Mutating a helical minibinder against an LXG domain

The starting design is a 68-residue minibinder whose two helices lie against the LXG domain of a WXG superfamily protein from Alteribacillus. All structures and binding effects here are computed, not measured.

Target sequence: MEKQLPVMEHILNLSETMGEGLQHIARLFHEGKFENGLPLFEDVIQAFTTIEQSFASLSSNMEALGIVQEEQEKFRTALDYIVTQMESGAHEQSKEVLHFTVLPRWRKWKGALEAAFRSFLVS

Starting binder: MLTEEEEEEIAEALAIVRAILEVAFEIAYDKRRGRSDGDKEELKEILKELREEIPVVKEKLEKLRNKK

Computed backbone of the complex, before any changes:
């Protein structure tokens, strides 16, 4: 039985925590508390950036993870888009983008991570 | 190829950022029950200290990537 890489477990745990954070922000936006959600969203983006950097270190050793990189680019695009909406004060647009674009992209990206890491994290 | 020490540095970076998220969510969404305002100020101080680690974490990760 092969040993598992701790970095992969940390990436998956952080990606799950990011999703929990996005759900909390979505609830804040639904309640009209957009100013309360903005600092949380910045922390989520920092977490994503940290995963991107960590994954780049792994992928230089694991070229087979190209599907994850594709989903990371799509998720980054969604994050950039919602940030633009939030900075322009388009609160209702931001709420819609979070629910219909950002959360679905997070779900696909996390699924790609899980699929790519499954053979290394199998018990 | 990552060494054991390099893997530990990456894992620590990810853990610090996860802790930031968890503390920030607790402060902003008020998950505490029966806790005093002093507890909230303590969490804010912890968050400040954790965020001060971010530039160090970023530099370490950039150096690891450039090594390859």

The binder's first helix supplies most of the interface. Its Leu14 nestles among target His10, Ile11, Thr50, Ile51 and Ser54, and its Leu21 among target Thr17, Met18, Asp43, Val44 and Ala47. From the second helix, Arg51 forms a salt bridge with target Asp43. Below, residues belong to the binder unless marked as the target's.

L2F+L14D+L21M gives a large predicted loss. Phe2 reaches more of the target, but Asp14 retains only target His10, and Met21 lets go of target Met18 and Ala47. A carboxylate in a partly hydrophobic site is the likeliest cost, since it sheds water reluctantly.

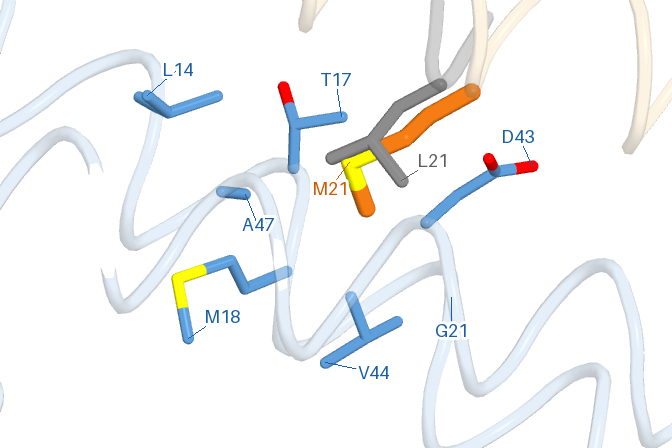
L21M, with the old side chain gray, the new one orange, and target residues including Thr17, Met18 and Val44 blue. These views use one predicted model apiece and draw its polar contacts as dashes; the text goes by what most predictions agree on, which may be fewer bonds.

V17I+Y29N+L61A is strongly disfavored by the calculation. Ile17 adds target Gln46, but Asn29 loses the tyrosine's hydrogen bond to target Arg27, and Ala61 no longer reaches target Gln53. Either the lost outer contacts or extra bulk at position 17 could be responsible.

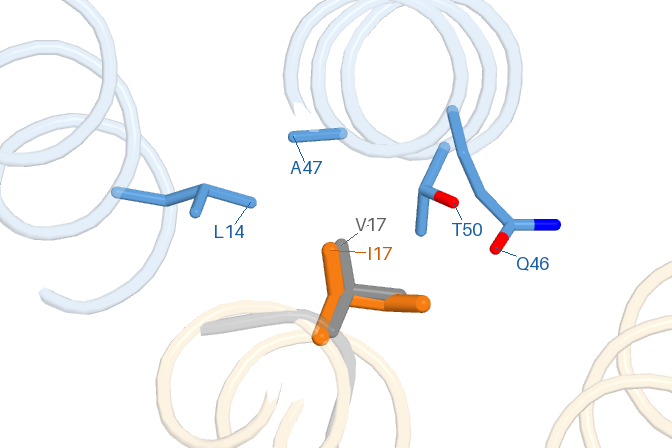
V17I beside target Leu14, Gln46, Ala47 and Thr50.

With L21M+A24G+K58I, predicted affinity is essentially unchanged, so the starting design stays. Met21 keeps the leucine's partners except target Ala47, while positions 24 and 58 only graze the target before and after. Methionine thus seems an unlikely main cause of the first variant's loss.

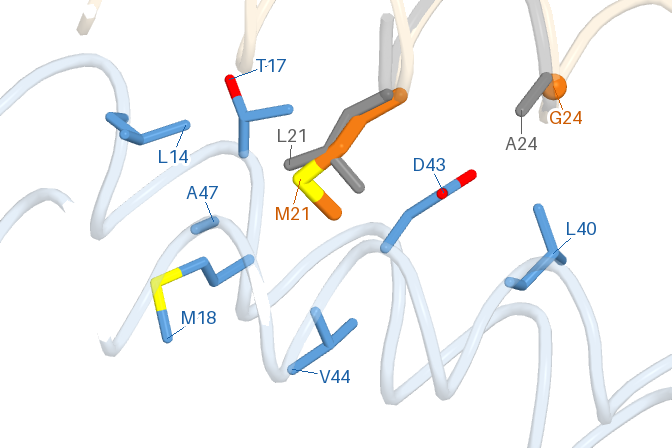
L21M+A24G near target Met18, Leu40 and Asp43.

I10M+V17A+R32H outperforms in silico and becomes the working design. Met10 keeps target Val7 and Ser54 and extends to Ser57. Ala17 gives up target Thr50, which now hydrogen-bonds to binder Lys58, and position 32 still makes no lasting contact. Longer reach at 10 and less bulk at 17 may improve the fit, despite losing a hydrogen bond to target Arg27 and contact with target Gln53, but neither mutation is isolated.

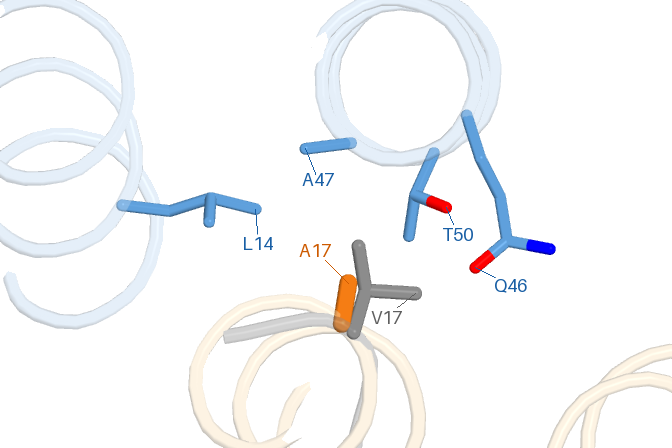
V17A facing target Leu14, Ala47 and Thr50.

Predicted affinity decreases sharply with L14P+R18N. The model cannot place this binder reliably, so there are no new contacts to read. Proline probably distorts the helix at a central position, and asparagine may be too short to replace Arg18, which lay along target Asn13 and Leu14 and hydrogen-bonded to target Thr17.

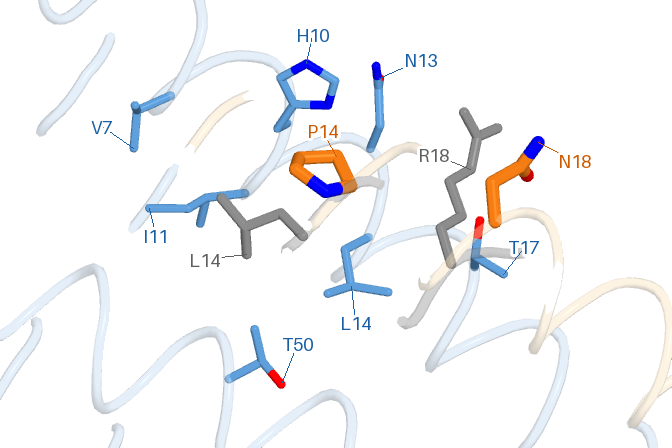
L14P+R18N laid onto the earlier design's pose, near target His10, Asn13 and Thr17.

L21V+Y29K comes out level in the calculation and is not kept. Val21 holds only target Thr17 and Asp43, and Lys29 loses the hydrogen bonds that Tyr29 makes in the working design to the backbone of target His24 and Leu28. Phe25 picks up target Ile25 and Val44, perhaps compensating for the smaller valine.

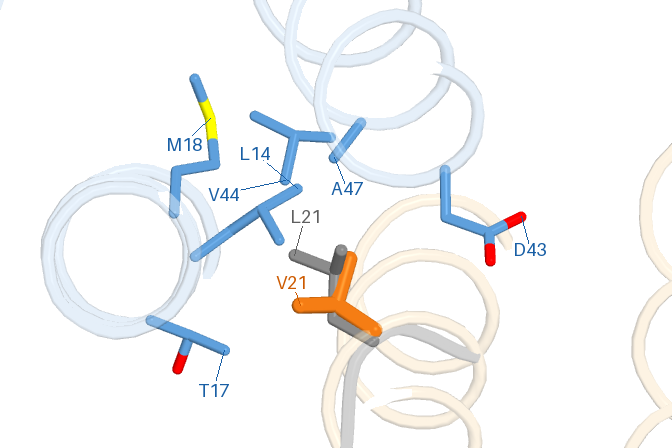
L21V among target Thr17, Met18, Asp43 and Val44.

A11H+Y29D+R65Y is much less likely to bind, by the model. His11 still meets target His10, but Asp29 merely brushes target His24, and Tyr65 trades a hydrogen bond to target Ser57 for packing there and on target Ala56. Glu7, Leu14 and Leu21 also shed contacts. Since Tyr29 was just replaced without cost, the new side chains may matter more than the missing ring.

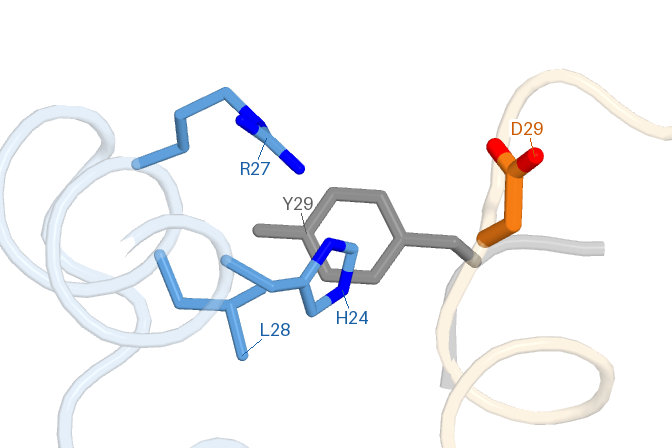
Y29D near target His24, Arg27 and Leu28.

L2I+L14N+E22A underperforms in silico. Ile2 settles against target Ser57, and position 22 had little contact to lose. Asn14 hydrogen-bonds to target Ser54 but loses target Thr50 and Ile51, suggesting that a polar bond does not repay the leucine's nonpolar packing.

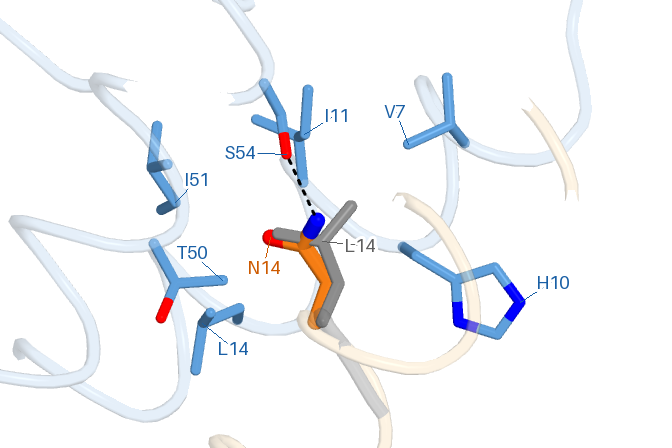
L14N among target His10, Ile11, Ile51 and Ser54.

Predicted affinity increases with M1Q+E7V, and both mutations join the working design. Gln1 loses a backbone hydrogen bond to target Asn61, while binder Val7 keeps target Lys3 but not target Val7. The contacts do not explain this gain.

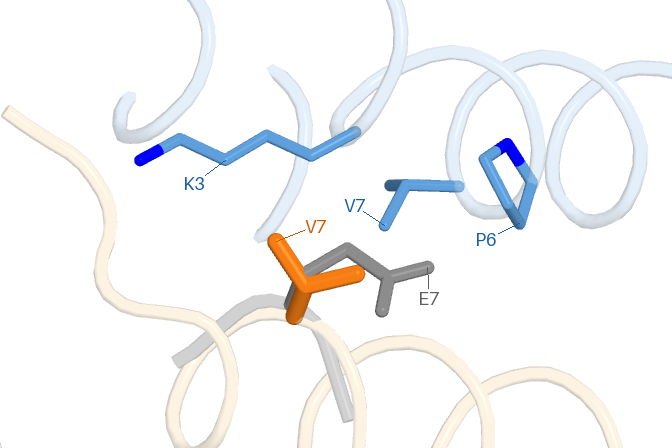
E7V beside target Lys3, Pro6 and Val7.

V7S+L14M+I20L brings a predicted loss. Ser7 adds a hydrogen bond to the backbone of target Lys3, and Leu20 meets target Asp43 as isoleucine did. Met14 shifts toward target Val7 and Leu14 and away from target Thr50 and Ile51, so this site may need leucine's shape as well as its hydrophobicity.

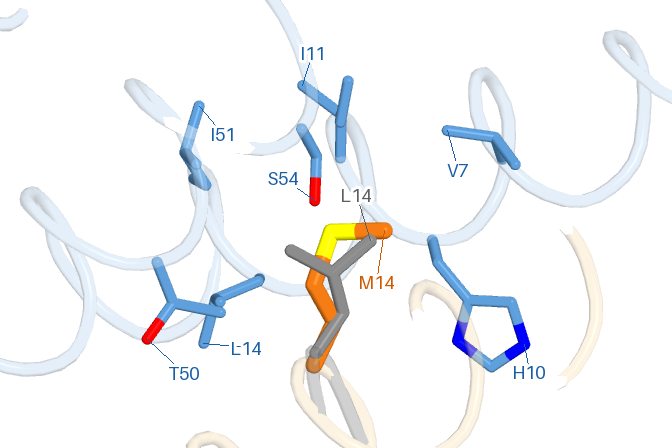
L14M among target Val7, Ile11, Thr50 and Ile51.

The calculation strongly disfavors L21H+A24R+K31R, and no dependable pose emerges. Lys31 had no stable contact, so suspicion falls on polar histidine entering the leucine's site by target Met18 and Val44, and on bulky arginine replacing an alanine close to target Leu40.

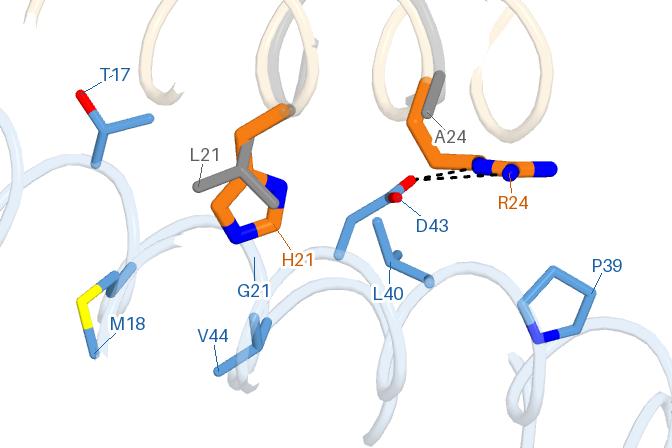
L21H+A24R with target Met18, Leu40, Asp43 and Val44.

L2P+A11V+F25T makes little predicted difference and is set aside. Pro2 keeps only target Gln4, and Thr25 keeps target His24 while losing target Gly21 and Leu40. Val11 adds target Pro6 and Val7, which may offset those losses.

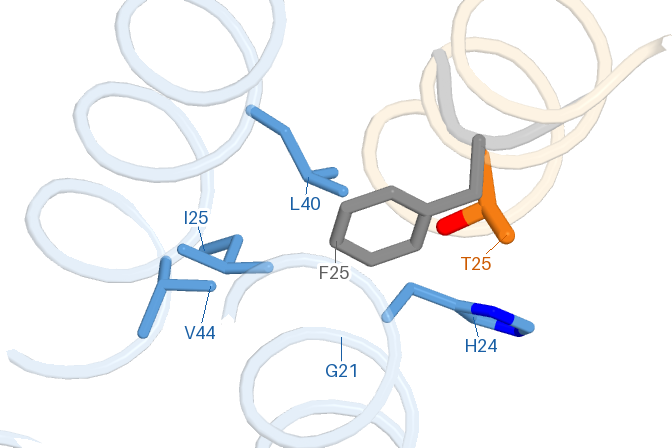
F25T near target Gly21, His24 and Leu40.

By the model, A11F+A17T+I20V is less likely to bind. Phe11 and Val20 keep the same partners, and Thr17 gains a hydrogen bond to target Thr50. However, binder Leu14 loses target Ile51 and Ser54, and Arg18 loses target Asn13. Added bulk at 11 or 17 may lift the helix from its seat.

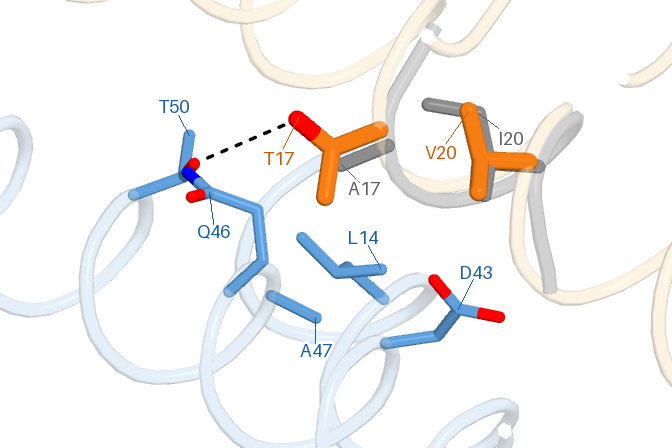
A17T+I20V facing target Asp43, Ala47 and Thr50.

L2P+L21V leaves predicted affinity about where it was, and the working design stands. Pro2 gives up target Ser57 and a backbone hydrogen bond to target Lys3. Val21 again covers less surface while Phe25 reaches target Val44, consistent with these neighbors on the helix sharing a hydrophobic patch.

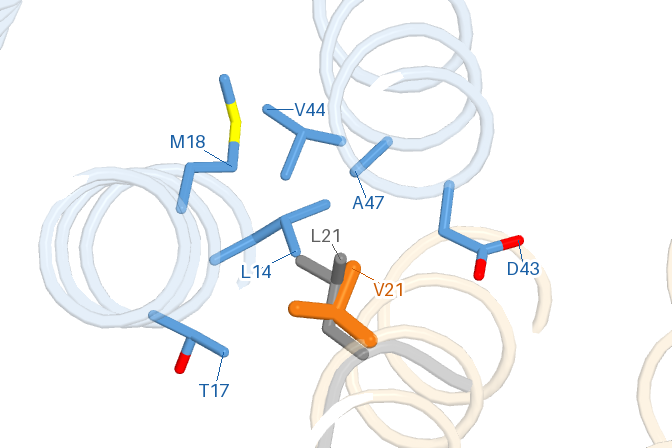
L21V beside target Thr17, Asp43, Val44 and Ala47.

R51Y+K58Y+R65K is disfavored by the calculation. Tyr58 hydrogen-bonds to target Gln46 and Thr50, but Tyr51 replaces the salt bridge to target Asp43 with a hydrogen bond, and Lys65 loses the bond to target Ser57. The arginines' interactions may be worth more than the added aromatic packing.

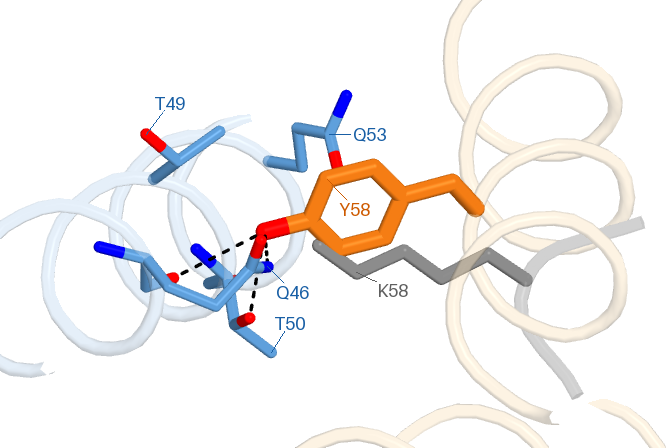
K58Y against target Gln46, Thr49 and Thr50.

For A11E+R18V+R51E, the predicted loss is large, and the binder finds no well-defined placement. Valine cannot reproduce Arg18's hydrogen bond to target Thr17, and Glu51 would probably repel target Asp43. Glu11 also puts a charge where alanine met target His10, so the causes cannot be separated.

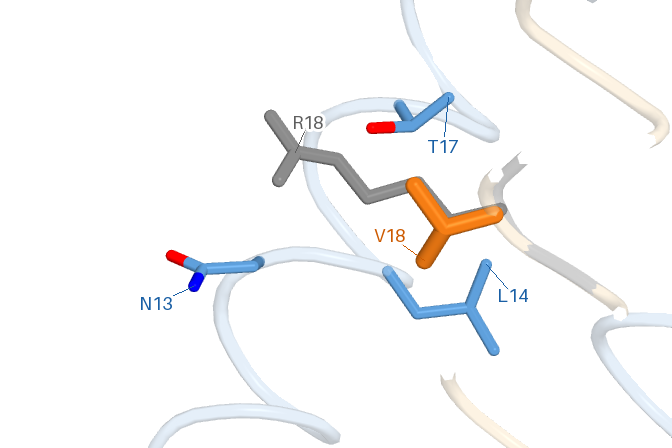
R18V with target Asn13, Leu14 and Thr17.

E22S+A24M+R65Q underperforms the working design in silico. Ser22 stays clear of the target, and Met24 gains target Pro39 and Leu40. Gln65 hydrogen-bonds to target Gln53 instead of Ser57, while Lys58 loses its hold on target Thr50. That rearrangement of the second helix's contacts may outweigh the new packing.

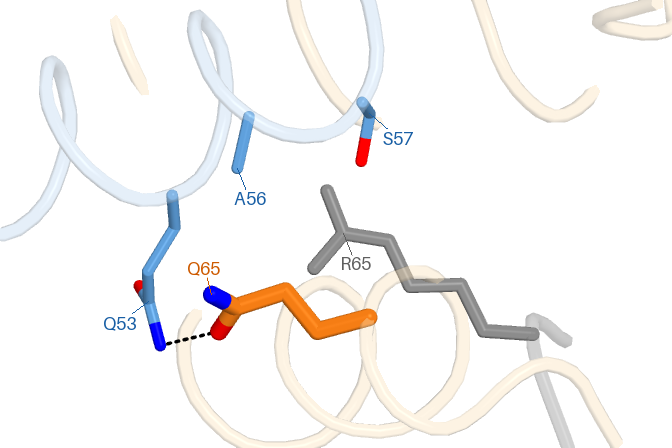
R65Q near target Gln53, Ala56 and Ser57, with the old binder laid onto the new pose.

The best design by prediction is the start plus M1Q+E7V+I10M+V17A+R32H: QLTEEEVEEMAEALAIARAILEVAFEIAYDKHRGRSDGDKEELKEILKELREEIPVVKEKLEKLRNKK

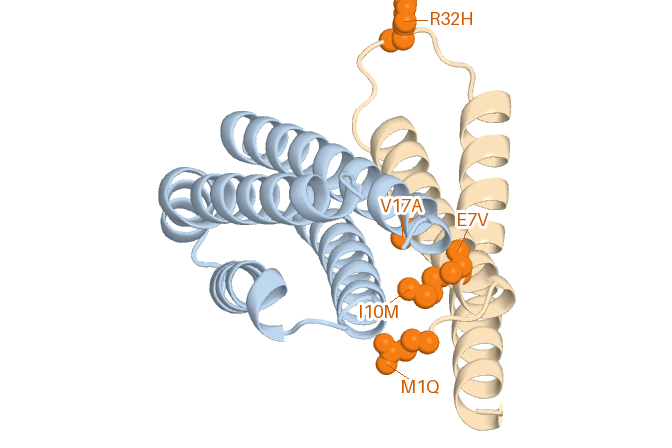
The final complex, with the target pale blue, the binder pale orange and side chains that differ from the start as orange spheres.

For this target, the predictions favor a largely nonpolar helix face centered on binder Leu14, spanning target Ile11, Thr50 and Ile51. Every variant replacing that leucine fares worse, though always alongside other mutations. Flexible Met10 and small Ala17 suit the same face as a pair. Position 21 accepts leucine, methionine or valine, while Leu2, Phe25 and Tyr29 can be replaced in some combinations without predicted cost.

Around that core, the predictions favor long, positively charged side chains: Arg18 at target Thr17, Arg51 at target Asp43 and, less certainly, Lys58 at target Thr50 and Arg65 at target Ser57. They argue against polar residues or proline at 14, histidine at 21 together with arginine at 24, an acid facing target Asp43, and new contacts gained at the expense of the central leucine's packing.